The target was an HTH merR-type domain-containing protein from Chloroflexota.

Target sequence: MKIQDVAARTKLSIHTLRYYEGLGLIVPVARAGNGHRIYSEYDVERIVFVSRLRAMGMPITTIQRYMQLAQQGDATVTERLQILERHEVVVMQHLQEFQNHLALIRRKIAHYRELFHANLMAEDDVEEPTAPIGTVET

Starting minibinder sequence: SIIEALKEILEFLQELKSVVEEMMDEVAEESEEIYKAYKKVSKKKKSKETEELIEELDDELDENFDVFESLDSIDEALQMQISEAEYQIEQEEQ

Here is the predicted structure of the unmutated complex.
Amino acid sequence: MKIQDVAARTKLSIHTLRYYEGLGLIVPVARAGNGHRIYSEYDVERIVFVSRLRAMGMPITTIQRYMQLAQQGDATVTERLQILERHEVVVMQHLQEFQNHLALIRRKIAHYRELFHANLMAEDDVEEPTAPIGTVET
Amino acid sequence: SIIEALKEILEFLQELKSVVEEMMDEVAEESEEIYKAYKKVSKKKKSKETEELIEELDDELDENFDVFESLDSIDEALQMQISEAEYQIEQEEQ
């Protein structure tokens, strides 16, 4: 599989794939006789996993450590678990922040929906106009 | 003319994309240098000085990665605008 196919499958730019390789986030891939990078299905799975860890906000050097430990197999499961557990706390904090932002947005949307429906009902009733604009909350 | 204006915009977008790609290369080279320094310091015996330097290099690497991702996003947006300008030129030449 060529780098263009990997970029399409992982939804990462070719620039990002090269960046990951340069920083040792992924193992150097094999090259064909023409010098082009050849990726296996295993390489793609590792790239996707690295991308997911980074999307969760994991520091680059922590990802590097995790991937080095993963290469060593089951002997390192405890340390890898500790890395994931420490990062889980960070992700949970971000999740709570996003949930708080969502609740705020939903309250604002509900407010404007009520205002819109009140104005729409007033337009259907040509004899009774809506409340003055000065009573509308911002 | 409209075609001349579109071609001037296309040239500008292509030049800007080239500059952004050069900046991405420079940031990637800097990141590799930071990572080499990080590995070298990480092999030394732990001290207060080495731990502080490790933290500084770790932060610099993360900052450079964020800059790289921002440039990559800009590069992608420029490619979309280049493709749109090329399409509009093609439509005007028909």

All structures and outcomes described here were predicted by computer, and none was measured in an experiment.

## Design 1: E32->Q

The change E32->Q, in the binder's first helix, ranked better than the starting design. Glutamine rested against the target's G22 just as glutamate had, while the binder's Y35 gained a hydrogen bond to target Q64. Shedding a negative charge may have helped this stretch settle. This design became the parent, the base for further changes.

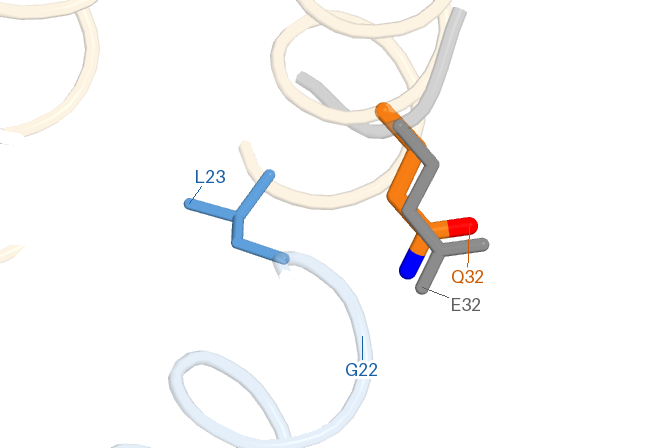
E32->Q beside target G22 and L23, with the old side chain in gray, the new one in orange and target residues in blue. Each close-up shows one of several predicted models, with close polar atoms joined by dashes; some don't hold up in repeat predictions, and the text doesn't count them.

## Design 2: F68->Y

In the second helix, F68->Y ranked far worse than the parent. Phenylalanine had packed against target H15, T16 and Y19. Tyrosine adds only a hydroxyl, yet the binder could no longer be placed reliably, leaving no new contacts to explain the drop.

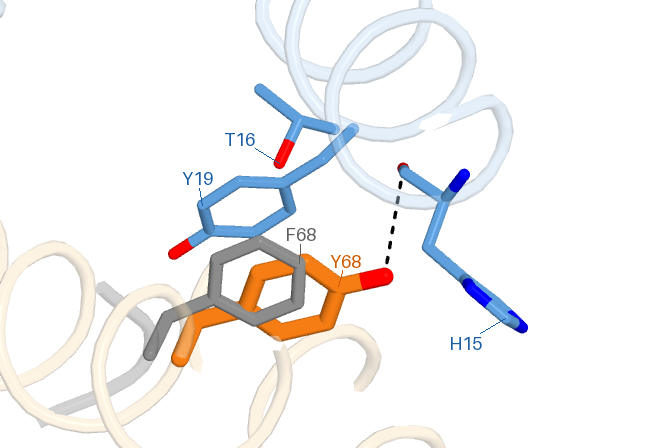
F68->Y with target H15, T16 and Y19.

## Design 3: D72->K

D72->K, also in the second helix, was far inferior by the score. Aspartate had formed hydrogen bonds with target S13 and T16, and with lysine the binding arrangement became uncertain. A long, positive side chain probably could not replace a short hydrogen bond acceptor.

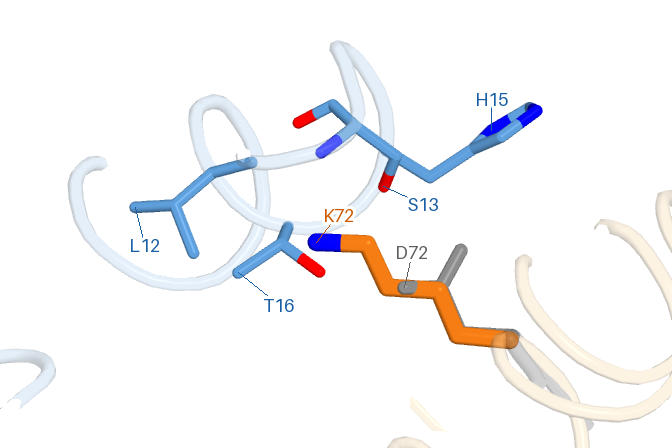
D72->K laid onto the parent's pose, near target L12, S13, H15 and T16.

## Design 4: F65->M

With F65->M, the design ranked worse. Methionine touched the same target residues as phenylalanine: Y19, Y20, R54 and I60. Binder E69 gained a salt bridge to target R54, but binder Q32 and F68 lost contact with target G22 and T16, respectively. A flat, rigid ring may fill this partly aromatic patch better than a flexible chain.

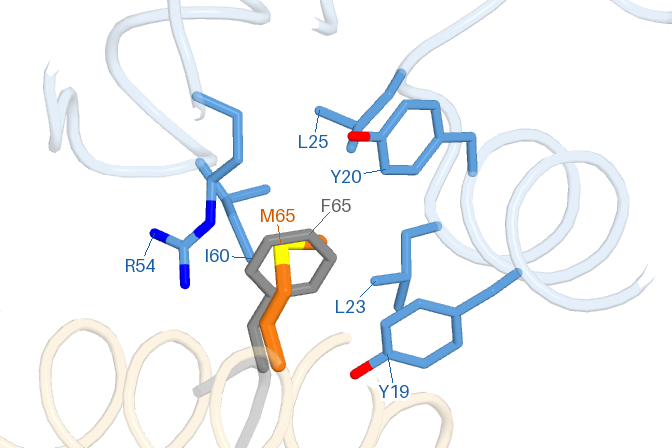
F65->M among target Y19, Y20, L23, L25, R54 and I60.

## Design 5: D62->M

D62->M proved inferior to the parent by the score. From the second helix, aspartate had made a salt bridge and a backbone hydrogen bond with target R54, touched P59 and hydrogen-bonded to the backbone of I60. Methionine's side chain cannot reproduce those polar interactions, which may be why no dependable complex emerged.

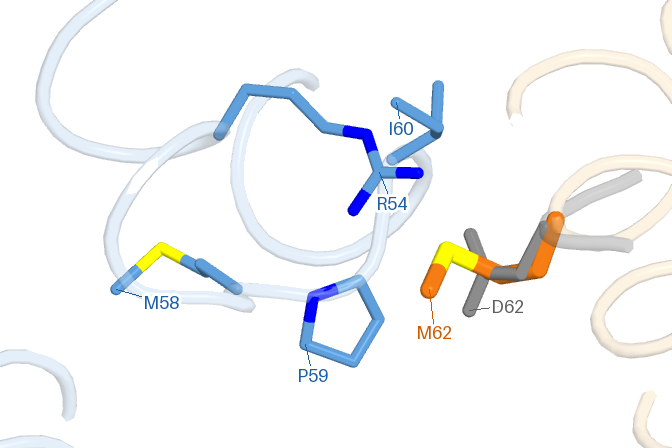
D62->M next to target R54, M58, P59 and I60.

## Design 6: L61->K

The neighboring change, L61->K, ranked far worse. Leucine had made a hydrophobic contact with target I60, whereas the lysine version found no convincing fit. Bringing a charge against that nonpolar side chain was likely costly.

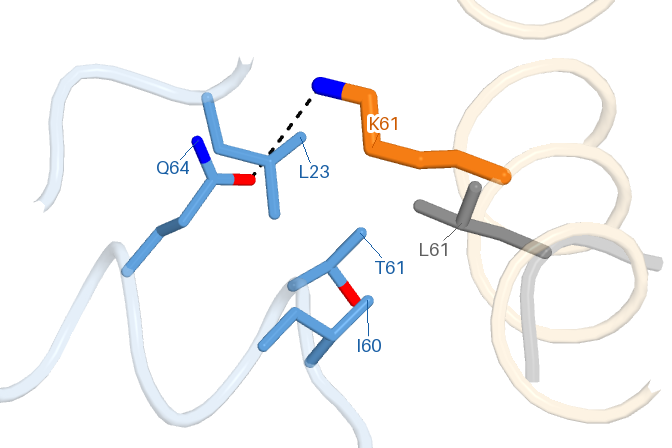
L61->K with target L23, I60, T61 and Q64.

## Design 7: Y38->M/N64->D/F65->M

Together, Y38->M/N64->D/F65->M ranked worse. In the parent, binder Y38 had leaned on target T61, binder N64 had grazed target Y19, and binder F65 had sat among target Y19, Y20, R54 and I60. The new contacts were too uncertain to read. F65->M had already hurt on its own, but the effects of the other two changes could not be separated.

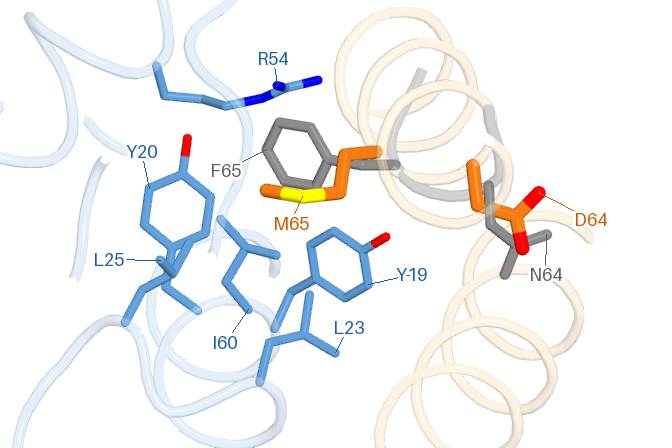
F65->M and N64->D near target Y19, Y20, L23, L25, R54 and I60.

## Design 8: E21->Q

By the score, E21->Q in the first helix was far inferior. Glutamate had lain against target H15, and glutamine left the binder's position in doubt. The two are nearly the same size, so the acidic group itself may have mattered beside the histidine.

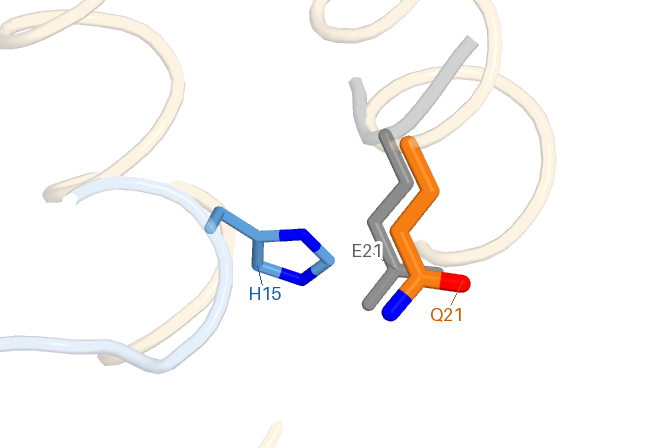
E21->Q beside target H15.

## Design 9: D62->E

D62->E ranked better than the parent. The longer acid kept the salt bridge to target R54, the contact with P59 and the hydrogen bond to I60's backbone, though not the backbone hydrogen bond with R54. Binder D58 also stopped packing against target T61, and binder D66 lost its salt bridge to target R54. These contacts did not explain the gain. The change was carried forward.

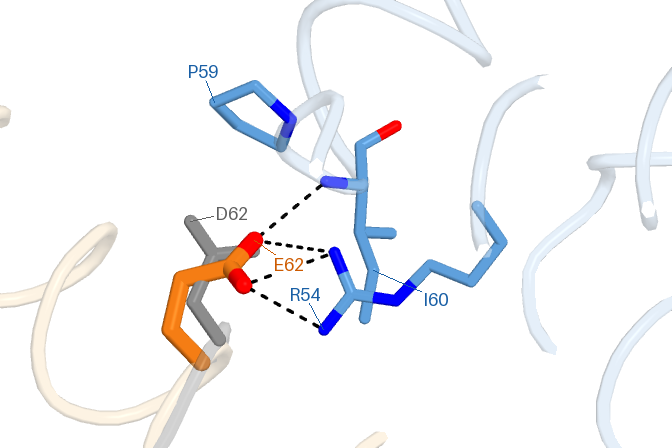
D62->E with target R54, P59 and I60.

## Design 10: E62->A

Against the new parent, E62->A ranked far worse. Glutamate's links to target R54, P59 and I60 vanished, and alanine made no lasting contact. Binder Y35 also lost its hydrogen bond to target Q64. Although binder D66 regained its bridge to target R54 and binder F65 reached target L23, neither seemed able to make up for the missing acid.

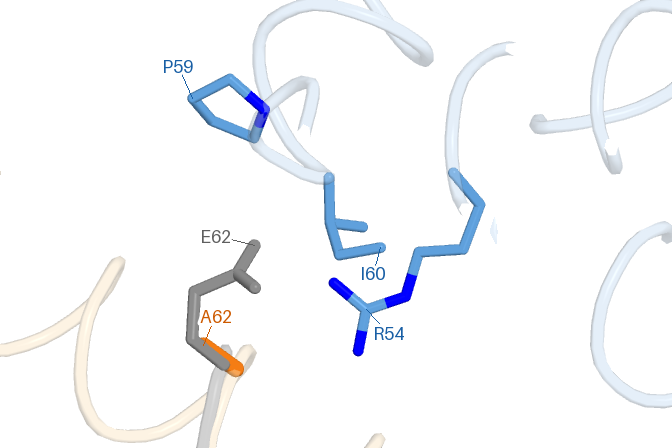
E62->A near target R54, P59 and I60.

## Design 11: F68->Y

Tried on the parent carrying E62, F68->Y was inferior by the score. Tyrosine kept the packing against target H15 and Y19 and added a hydrogen bond to H15's backbone, but gave up T16. The second helix gained contacts with target L23, L25 and T61, while the first lost interactions with target H15, G22 and Q64. Accommodating the hydroxyl may have come at the first helix's expense.

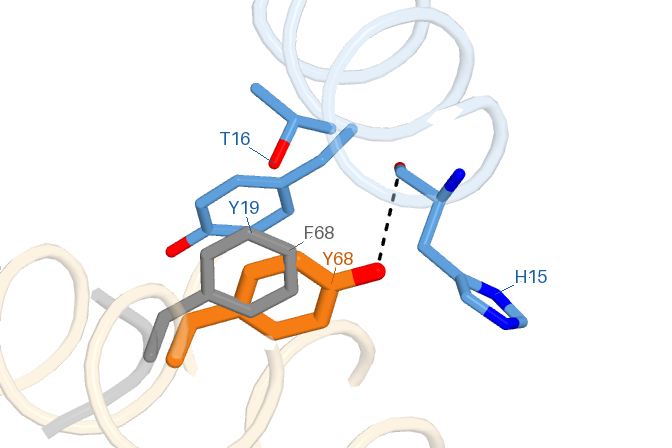
F68->Y beside target H15, T16 and Y19.

## Design 12: E69->M

E69->M was superior by the score. Glutamate at this second-helix position had made no consistent contact, whereas methionine reached target T16, plausibly giving the threonine's methyl group a nonpolar partner. Binder S31 picked up target L23, and binder D66 bridged to target R54 again. Binder Y35 lost its hydrogen bond to target Q64, and binder E62 its contact with target P59. This design became the parent.

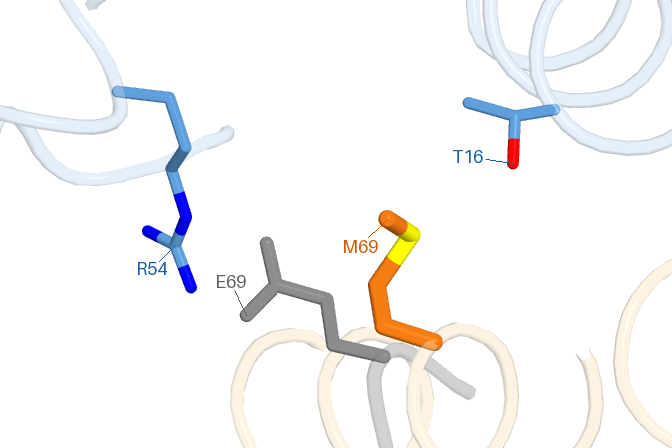
E69->M with target T16 and R54.

## Design 13: Q32->R/E62->D/F68->L

The combination Q32->R/E62->D/F68->L ranked far worse. In the parent, the glutamine had touched target G22, the glutamate had engaged target R54 and I60, and the phenylalanine had covered target H15, T16 and Y19. No trustworthy arrangement was predicted for their replacements. Losing the ring or adding a positive charge might have contributed, but no single change could be blamed.

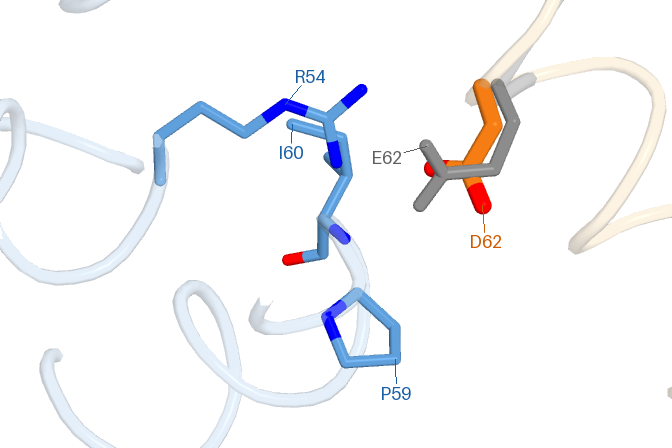
E62->D laid onto the parent's pose, near target R54, P59 and I60.

## Design 14: D58->A/F68->Y/D75->Y

D58->A/F68->Y/D75->Y, all in the second helix, ranked better. At position 58, a hydrogen bond to target T61 gave way to a glancing touch. Binder Y68 left target T16, stayed against H15 and Y19, and hydrogen-bonded to H15's backbone. At position 75, ring packing replaced a hydrogen bond to target H15, and binder E76 gained a contact with target S13.

Since F68->Y alone had twice ranked lower, its companions or the newly present M69 may have offset or altered its effect. All three changes were kept.

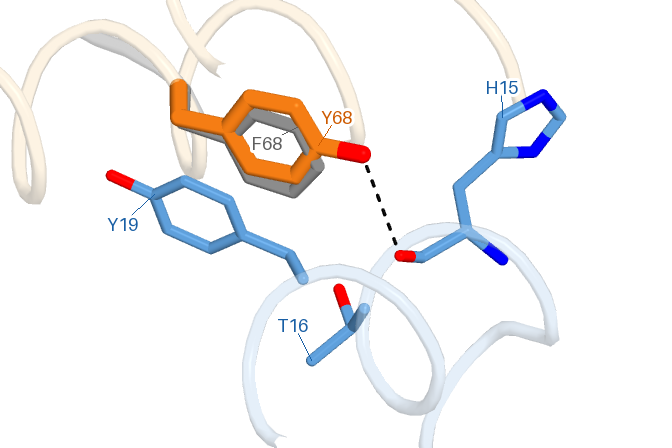
F68->Y among target H15, T16 and Y19.

## Design 15: Y38->R

In the first helix, Y38->R was inferior to the new parent by the score. Both side chains lay against target T61, so the contacts offered no clear explanation. An aromatic ring may simply present a better packing surface than flexible, charged arginine.

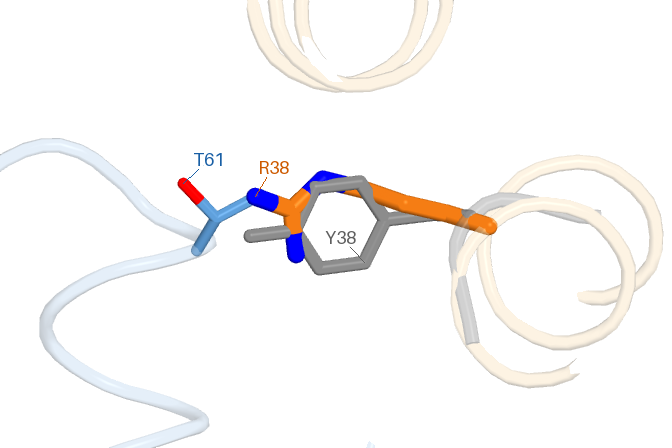
Y38->R beside target T61.

## Design 16: E62->D

E62->D ranked about level with the parent. Aspartate preserved the salt bridge to target R54 and the hydrogen bond to I60's backbone, traded packing against I60 for P59, and added a backbone hydrogen bond with R54. In this setting, having an acid seemed to matter more than its length. The parent kept E62.

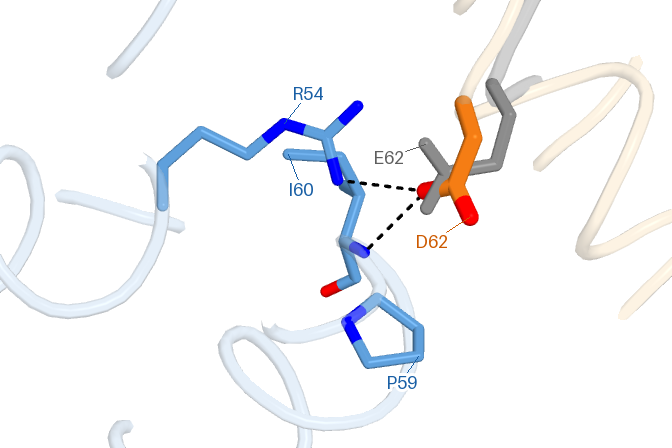
E62->D with target R54, P59 and I60.

## Design 17: A58->L

With A58->L, the design was far inferior by the score. Leucine pressed against target T61, which alanine had only brushed. Binder S31 and Y35 both lost hold of target L23, although binder F65 reached it and Y35 gained a hydrogen bond to target Q64. The extra bulk may have shifted how the first helix sat.

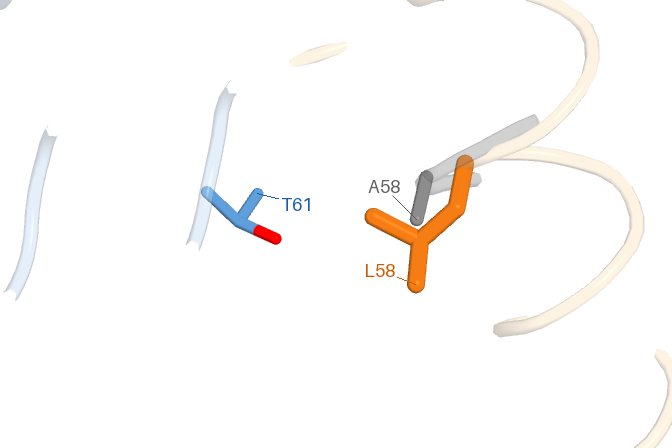
A58->L next to target T61.

## Design 18: Y68->T

Y68->T ranked worse than the parent. Threonine still touched target Y19 but lost tyrosine's packing and backbone hydrogen bond with H15. Binder E21 lost its hydrogen bond to that histidine too, while binder M69 gained a contact with target Y19. Threonine was probably too short to span H15 and Y19 as either ring had.

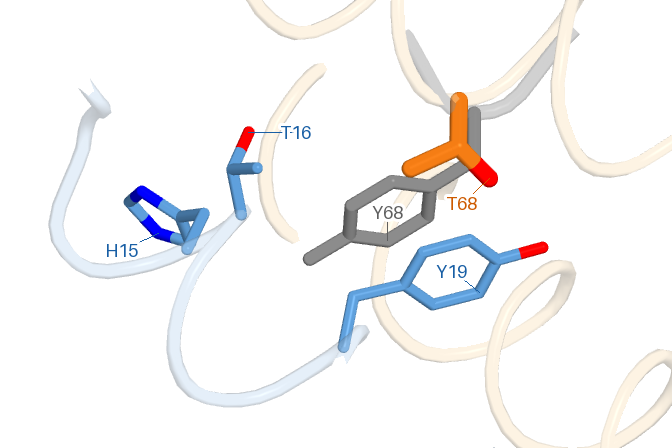
Y68->T near target H15, T16 and Y19.

## The final design

Design 14 was the best overall. It carried E32->Q/D58->A/D62->E/F68->Y/E69->M/D75->Y, ranked far better than the start and had a confidently predicted interface.

Final sequence: SIIEALKEILEFLQELKSVVEEMMDEVAEESQEIYKAYKKVSKKKKSKETEELIEELADELEENFDVYMSLDSIYEALQMQISEAEYQIEQEEQ

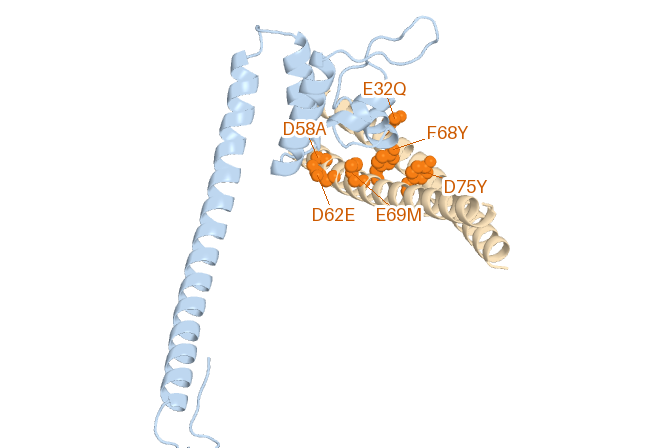
The whole final complex, with the target in pale blue, the binder in pale orange and side chains that differ from the start as orange spheres.

## What this target wants

The predictions favored a second helix with a nonpolar, largely aromatic core. Binder F65 sat among target Y19, Y20, R54 and I60, with binder L61 against target I60 and binder M69 against target T16. A ring at position 68 spanned target H15 and Y19. Phenylalanine was preferred there in direct comparisons, and tyrosine advanced only alongside A58 and Y75.

Around that core, the predictions favored acids: glutamate or aspartate at 62 for target R54 and the I60 backbone, aspartate at 72 for target S13 and T16, and glutamate at 21 for target H15. Along the first helix, binder M24, A28, S31 and Y35 lined target H15, Y19, L23 and Q64, though they were never varied. Glutamine was preferred to glutamate at 32, and tyrosine to arginine at 38.

The changes to avoid, by these predictions, were removing the acid at binder position 21, 62 or 72, replacing the rings at 38, 65 or 68 with nonaromatic side chains, and placing lysine at 61 or bulky leucine at 58.